User: What surface does this small binder cover on its target, 4-oxalocrotonate tautomerase from Actinomycetota?

Target: MPLWNVYYPEGAYTAEDKQEFAERITGTYTKYNLPAFYVSVMFHELPADTFYVGGEEASGYIRIWVDHIARRMPDEMSRWWMDQVNELIAPFTAERGHRWELHIDNTPMELWTIDGFYPPPADSDEEKRWARDNRPSHPVAT

Starting binder: SEELEEALLEKLKADNEEELKAAMDFIFGLFRQVFPDEEDIDEDDEDYKIFRKVFKELYKRYKEAKRKNQ

Predicted structure:
């Protein structure tokens, strides 16, 4: 499910930047054993006159919109996660002198399918099979 | 549970930025196991309260340690 939308003004990122950025994002989820194919990263290059911040044309500004499966957690855990994500993206944001805004939306688990399959519970044997196969598959009949 | 509380309280021994970061990664991962994504969480749950209390203290210490190292 992790869906990343990266909006940037023309010329901010090369093809190599985008591939590295996408791989880095995906790696942060797969280290928690999420199936790699759950992670989608889309880059949106915005022409001049199509991207405004504070009523002015954006310059050196990156807008990042993430959607996750809904998770209720203590505020300090959410802040910790945001701190880790901001560190993760720093090579493409702060370290380039860009300004950026990042937010994460939540989606209910029951409103998510992949190829028409309902994803299995987190950390289940079925999810481990989907991770190994890097694709959805039917449960093993018992 | 007492086993969960003991494991979480032991992480309060963390004393520097690296140990605090590792402690929070551990607790974050454990929280995900105890409270899966798809379940509604009762914020009055005793295990939830323990997670919140311990993580809040560690996060405070981490932010302080990070400022000192900058």
């Amino acid at each position: 499910m992790p869906l990343w939308n990266v909006y940037y003004p023309e010329g901010a990122y090369t093809a190599e930047d985008k591939q590295e950025f996408a791989e880095r994002i995906t790696g942060t989820y797969t280290k928690y054993n999420l199936p790699a194919f759950y992670v989608s990263v889309m880059f949106h290059e915005l022409p001049a006159d199509t991207f405004y911040v504070g009523g002015e044309e954006a310059s050196g500004y990156i807008r990042i919109w993430v959607d996750h499966i809904a998770r209720r957690m203590p505020d300090e855990m959410s802040r910790w996660w945001m701190d880790q994500v901001n560190e993760l993206i720093a090579p493409f944001t702060a370290e380039r002198g860009h300004r950026w805004e990042l937010h994460i939306d939540n989606t209910p688990m029951e409103l998510w399918t992949i190829d028409g399959f309902y994803p299995p519970p987190a950390d289940s044997d079925e999810e481990k099979r989907w991770a190994r196969d890097n694709r959805p598959s039917h449960p093993v009949a018992t | 549970s007492e086993e969960l509380e003991e494991a979480l309280l032991e992480k309060l021994k963390a004393d520097n930025e690296e140990e605090l970061k590792a402690a929070m990664d551990f607790i974050f991962g454990l929280f995900r196991q105890v409270f899966p994504d798809e379940e509604d969480i009762d914020e009055d749950d005793e295990d939830y309260k323990i997670f919140r209390k311990v993580f809040k203290e560690l996060y405070k210490r981490y932010k302080e340690a990070k400022r000192k190292n900058q």

Model: It covers a helical face bearing target Met77 and Trp80, bordered by Glu76, Asp83 and Glu87, plus loops carrying Arg71 to Pro74 and Pro121. The binder's second and third helices and their connecting loop make the contacts. All structures and binding outcomes here are computed, not measured.

User: The starting binder is the first working design. What does p.Lys21His do in its second helix?

Model: It is predicted to be neutral and is not kept. Histidine stays against target Trp80 and trades a salt bridge with Glu87 for a hydrogen bond to Gln84, so that bridge seems dispensable.

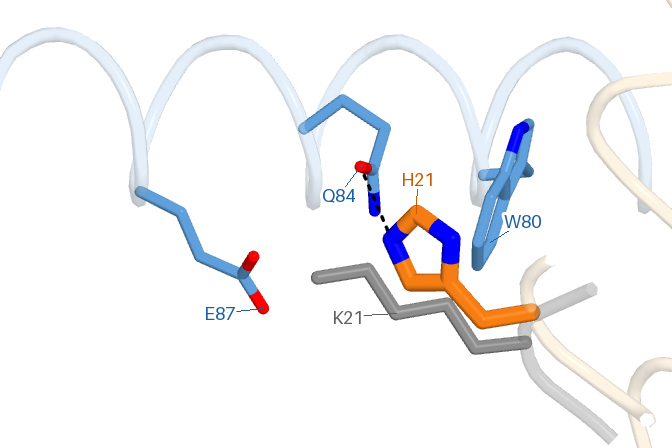
p.Lys21His near target Trp80, Gln84 and Glu87, with the old side chain gray, the new orange and target residues blue. In every panel, a dashed line is a polar contact in that particular model; the text goes by what most predictions agree on, which may be fewer bonds.

User: And p.Ile27Met, p.Glu43Met and p.Lys56Arg together?

Model: Predicted binding holds level, so the working design stays. Binder position 27 remains peripheral. Met43 loses the salt bridge to target Arg72 while Arg56 gains one to target Glu76, perhaps an even exchange.

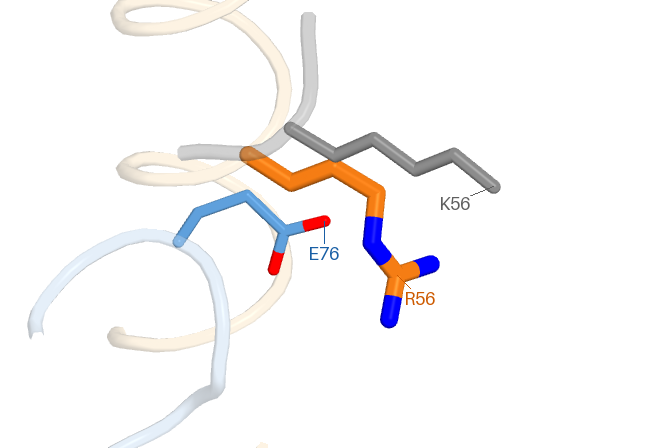
p.Lys56Arg beside target Glu76.

User: What about p.Phe31Tyr, p.Phe55Asn and p.Tyr62Met?

Model: The modelled interface deteriorates, and they are dropped. Binder Tyr31 adds a hydrogen bond to target Arg72's backbone, but Met62 loses target Trp80 and Glu87. Small, polar Asn55 also leaves Trp80, plausibly weakening the hydrophobic core.

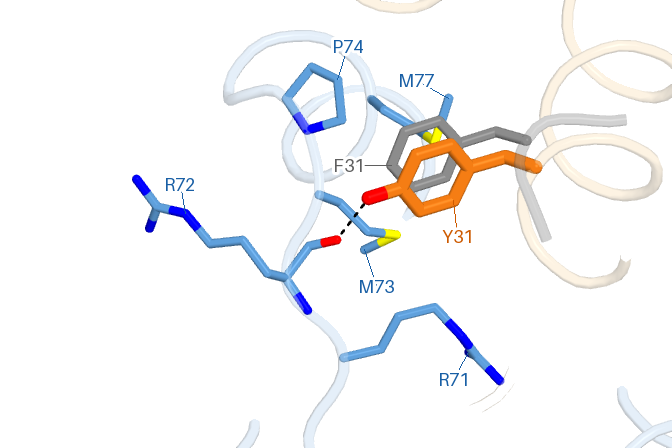
p.Phe31Tyr with target Arg71 to Pro74 and Met77.

User: How do p.Pro36Gly, p.Tyr48Ile and p.Tyr59Arg fare?

Model: The trio is predicted to diminish binding and is set aside. Binder Gly36 gains a backbone hydrogen bond to target Arg71, but Ile48 loses target Met73 and Pro74. Arg59 pairs with target Asp83 yet gives up Glu76 and Trp80. Losing two rings may be the cost.

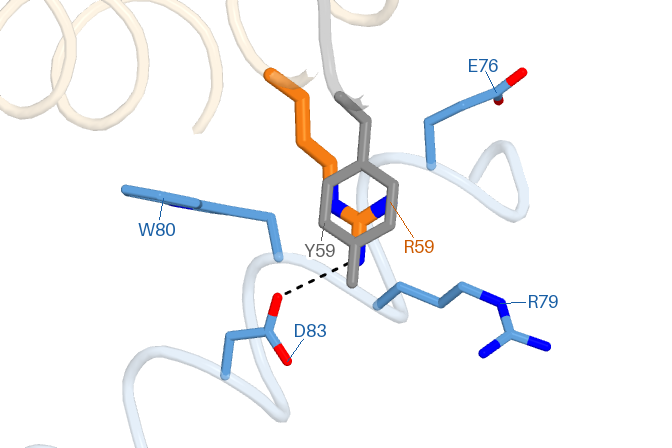
p.Tyr59Arg near target Glu76, Arg79, Trp80 and Asp83.

User: What of p.Asp37Asn, p.Glu38Pro and p.Glu39Ser, all in the loop?

Model: This variant is inferior by the score and is not adopted. Binder position 37 loses its salt bridge to target Arg71, Pro38 leaves target Met109 and Pro121, and position 39 remains unengaged. The loop seems to lose its hold.

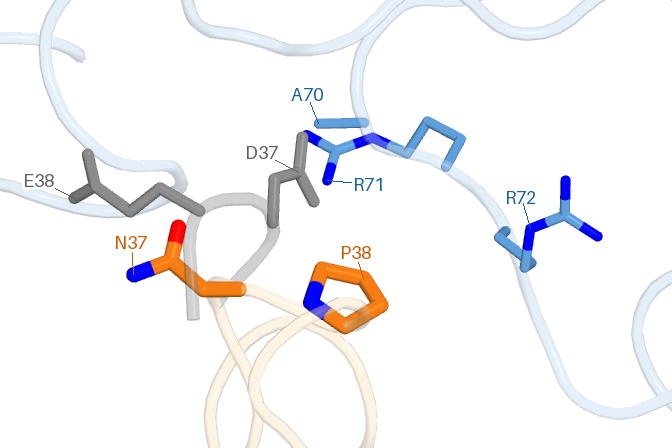
p.Glu38Pro and p.Asp37Asn near target Ala70, Arg71 and Arg72, with the old binder overlaid on the new pose.

User: And p.Tyr48Phe alone, in the third helix?

Model: It is predicted to be tolerated, without gain, so tyrosine stays. Phenylalanine rests on the same target residues, Met73 and Pro74, suggesting the hydroxyl is unnecessary.

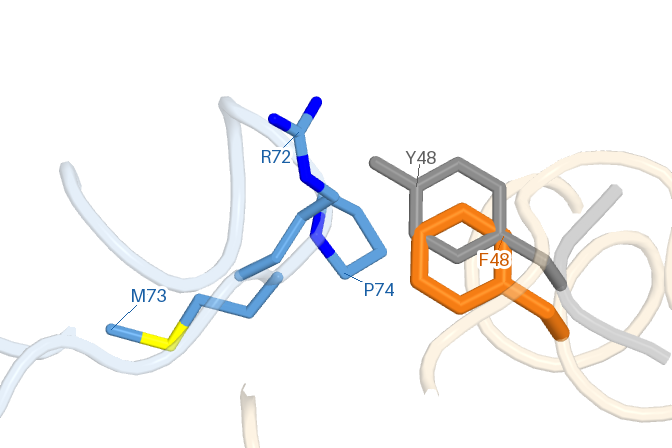
p.Tyr48Phe beside target Arg72, Met73 and Pro74.

User: What follows from p.Phe31Tyr, p.Glu43Asn and p.Tyr62Thr?

Model: The modelled interface is about as good, and the working design stands. Binder Tyr31 again bonds to target Arg72's backbone, Asn43 hydrogen-bonds to Arg72 in place of a salt bridge, and Thr62 loses contact. Since this trial also adds Tyr31 and removes Tyr62, suspicion for the earlier decline falls on p.Phe55Asn, though it is never tested alone.

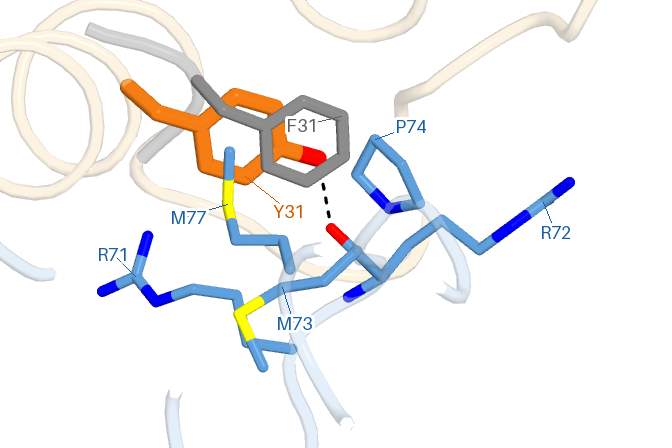
p.Phe31Tyr against target Arg71 to Pro74 and Met77.

User: How about p.Lys21Gln, p.Met24Leu and p.Asp25Glu in the second helix?

Model: Predicted binding hardly moves, and none is retained. Binder Gln21 swaps target Trp80 and Glu87 for a hydrogen bond to Gln84. Leu24 keeps Trp80 covered, and the longer Glu25 now lies against it too.

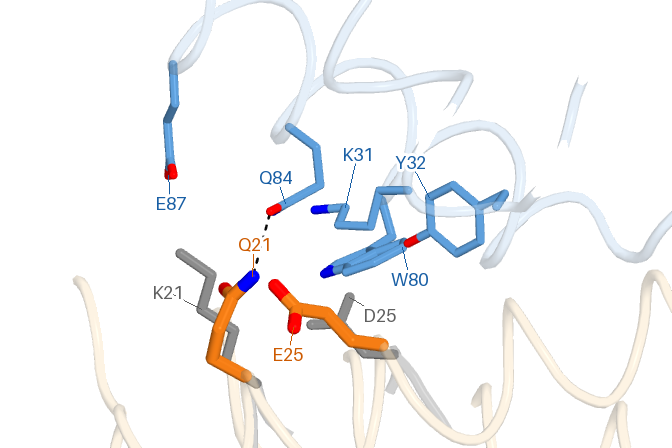
p.Asp25Glu and p.Lys21Gln near target Lys31, Tyr32, Trp80, Gln84 and Glu87.

User: And p.Asp37Ser, p.Tyr59Asp and p.Lys63Pro?

Model: They are predicted to be severely damaging and are discarded. Binder Ser37 loses the salt bridge to target Arg71, and Pro63 the one to target Asp83. Asp59 forfeits all of tyrosine's contacts. A negative charge near target Glu76 and Asp83 probably repels, and proline may distort the helix.

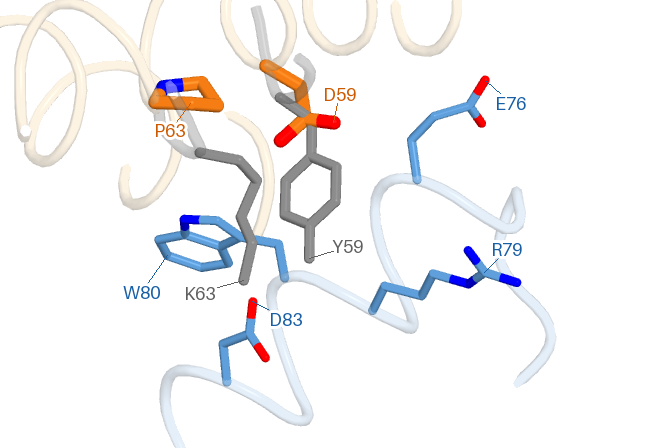
p.Tyr59Asp and p.Lys63Pro near target Glu76, Arg79, Trp80 and Asp83.

User: What does p.Asp37Asn do by itself?

Model: The modelled interface improves, and this becomes the working design. The now neutral residue leaves target Ile69 and Arg71 for Pro121 and Ala122, hydrogen-bonding to Ala122's backbone. Binder Pro36 also reaches Ala122, and Glu38 gains a salt bridge to target Arg72. The loop apparently finds a better seat across both target loops.

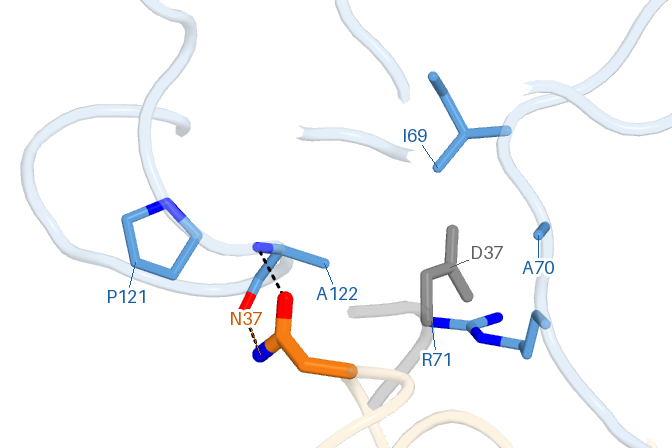
p.Asp37Asn among target Ile69, Ala70, Arg71, Pro121 and Ala122.

User: What happens on adding p.Glu38Pro?

Model: The design is predicted to bind more weakly, so glutamate stays. Proline touches target Arg71, but with neither charge nor backbone NH it loses both the salt bridge and the hydrogen bond to Arg72. Binder Asn37 also stops nestling against target Pro121 and Ala122.

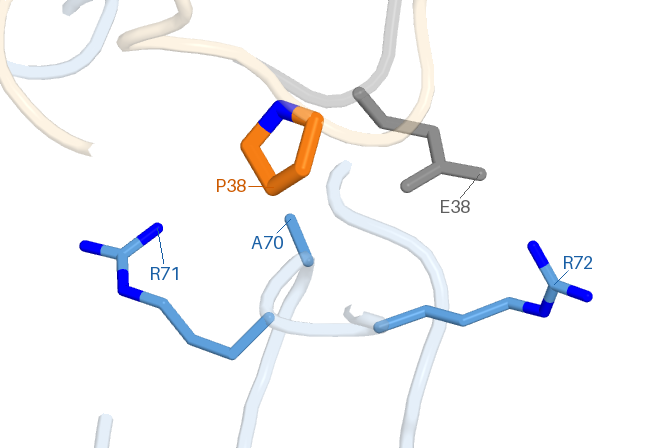
p.Glu38Pro near target Ala70, Arg71 and Arg72.

User: And p.Lys21Gln, p.Gln33Lys and p.Ile41Val?

Model: Together they are predicted to boost binding, and all three join the working design. Binder Gln21 trades target Trp80 and Glu87 for a hydrogen bond to Gln84, while Asp25 settles against Trp80. Lys33 only grazes target Asp123, though their charges are complementary, and Val41 keeps isoleucine's contacts with target Arg72. The contacts don't single out a cause.

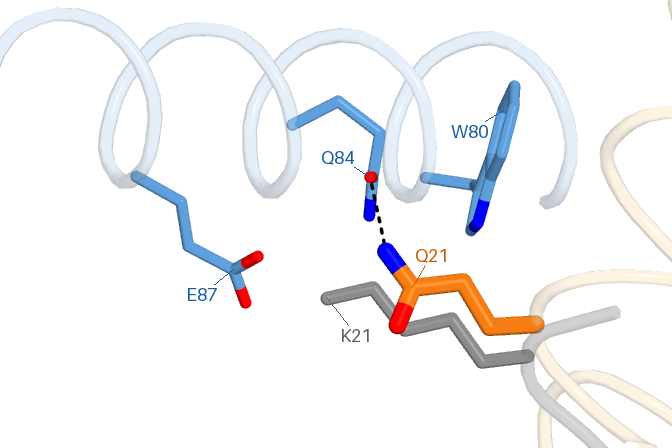
p.Lys21Gln near target Trp80, Gln84 and Glu87.

User: What about p.Pro36Gly alone?

Model: It is predicted to diminish binding, so proline remains. Glycine exchanges contact with target Ala122 for a backbone hydrogen bond to Arg71, and binder Glu38 loses its hold on target Arg72. Proline's rigidity may keep the loop in position.

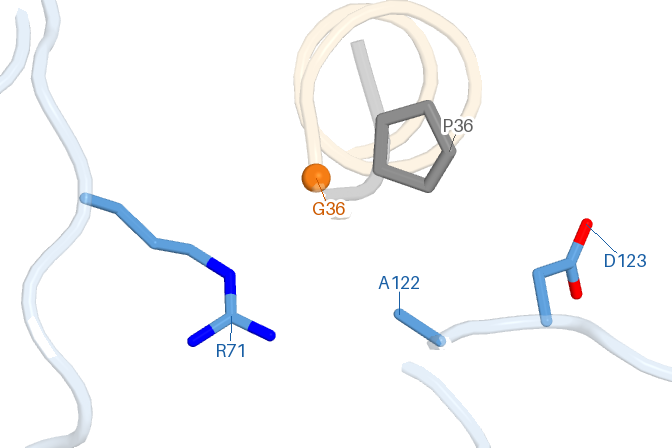
p.Pro36Gly near target Arg71, Ala122 and Asp123.

User: How do p.Met24Leu, p.Glu38Pro and p.Lys68Ala combine?

Model: The result is inferior by the score and is not kept. Binder Leu24 still meets target Trp80, and position 68 is off the interface either way. Pro38 again loses target Arg72, making it the likeliest cause.

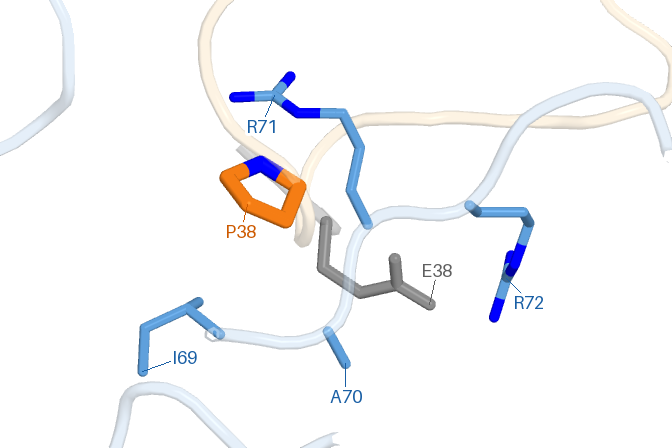
p.Glu38Pro with target Ile69, Ala70, Arg71 and Arg72.

User: And p.Glu38Pro alone on this working design?

Model: The modelled interface deteriorates sharply, and the mutation is rejected. Proline touches target Arg72 but makes neither polar bond, and binder Asn37 loses its hydrogen bond to target Ala122. The contacts don't explain why the drop exceeds that of the previous trial.

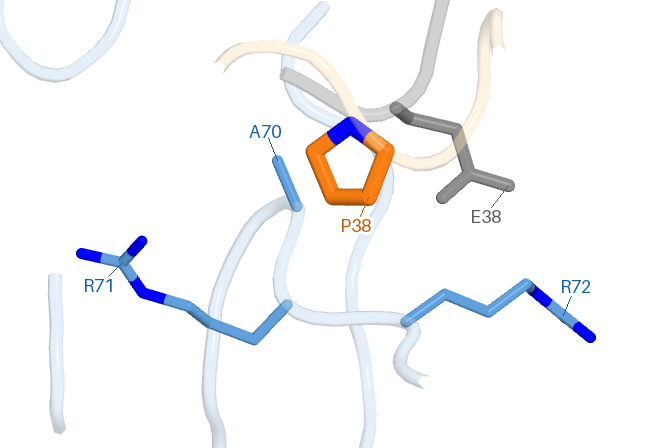
p.Glu38Pro beside target Ala70, Arg71 and Arg72.

User: What about p.Phe28Met, p.Glu38Gln and p.Tyr59Val?

Model: This variant is predicted to bind far more weakly and is dropped. Binder Met28 reaches the same target residues as phenylalanine, without the flat ring. Gln38 keeps the hydrogen bond to target Arg72 but not the salt bridge. Val59 loses target Arg79, Trp80 and Asp83. Any of these could contribute.

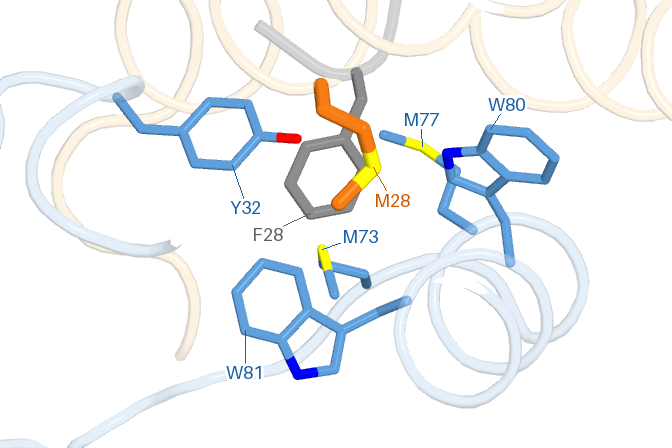
p.Phe28Met among target Tyr32, Met73, Met77, Trp80 and Trp81.

User: And p.Met24Leu by itself?

Model: It is predicted to make little difference, so methionine stays. Both side chains lie against target Trp80, which appears to accept either hydrophobic shape.

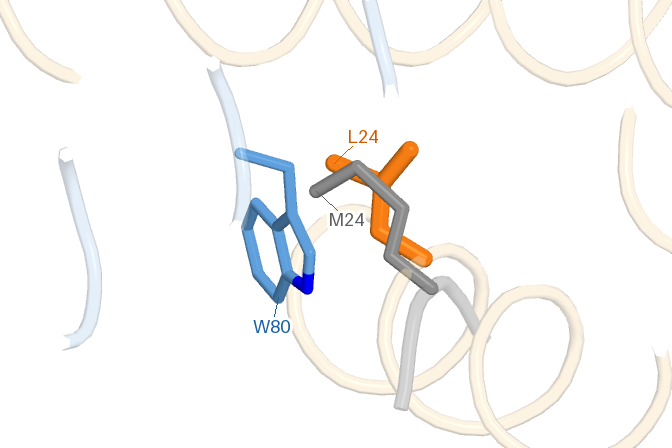
p.Met24Leu beside target Trp80.

User: Which design is best overall?

Model: The one carrying p.Lys21Gln, p.Gln33Lys, p.Asp37Asn and p.Ile41Val. It is predicted to bind more tightly than the start, and its interface is modelled with confidence.

Final binder: SEELEEALLEKLKADNEEELQAAMDFIFGLFRKVFPNEEDVDEDDEDYKIFRKVFKELYKRYKEAKRKNQ

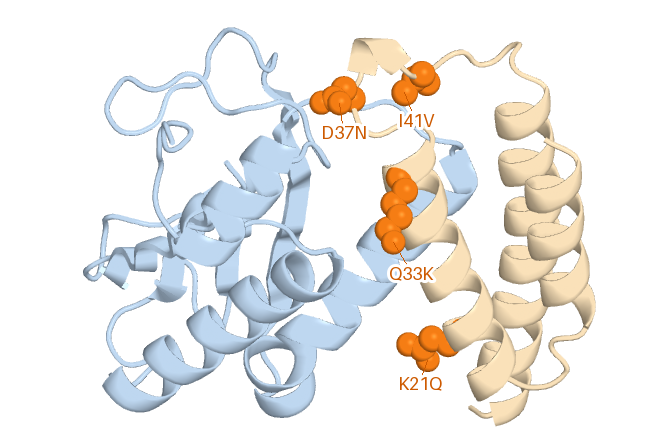
The final complex, with the target pale blue, the binder pale orange and the changed side chains as orange spheres.

User: What does this target want from a binder?

Model: The predictions favor a hydrophobic core over target Met73, Pro74, Met77 and Trp80: binder Phe28, Phe31 and Phe55, methionine or leucine at 24, and an aromatic ring at 48. Tyr59 spans target Glu76 to Asp83, and every variant replacing it fares worse, though always alongside other mutations. At the rim, binder Lys63 and Lys66 complement target Asp83 and Glu87, while position 21 accepts several polar residues.

The clearest evidence concerns the loop, where the predictions favor rigid Pro36, Asn37 bonding to target Ala122, and Glu38 pairing with target Arg72. They disfavor glycine at 36 and proline at 38 and, less certainly, removing the core's rings or putting an acid or proline opposite the target's acidic rim.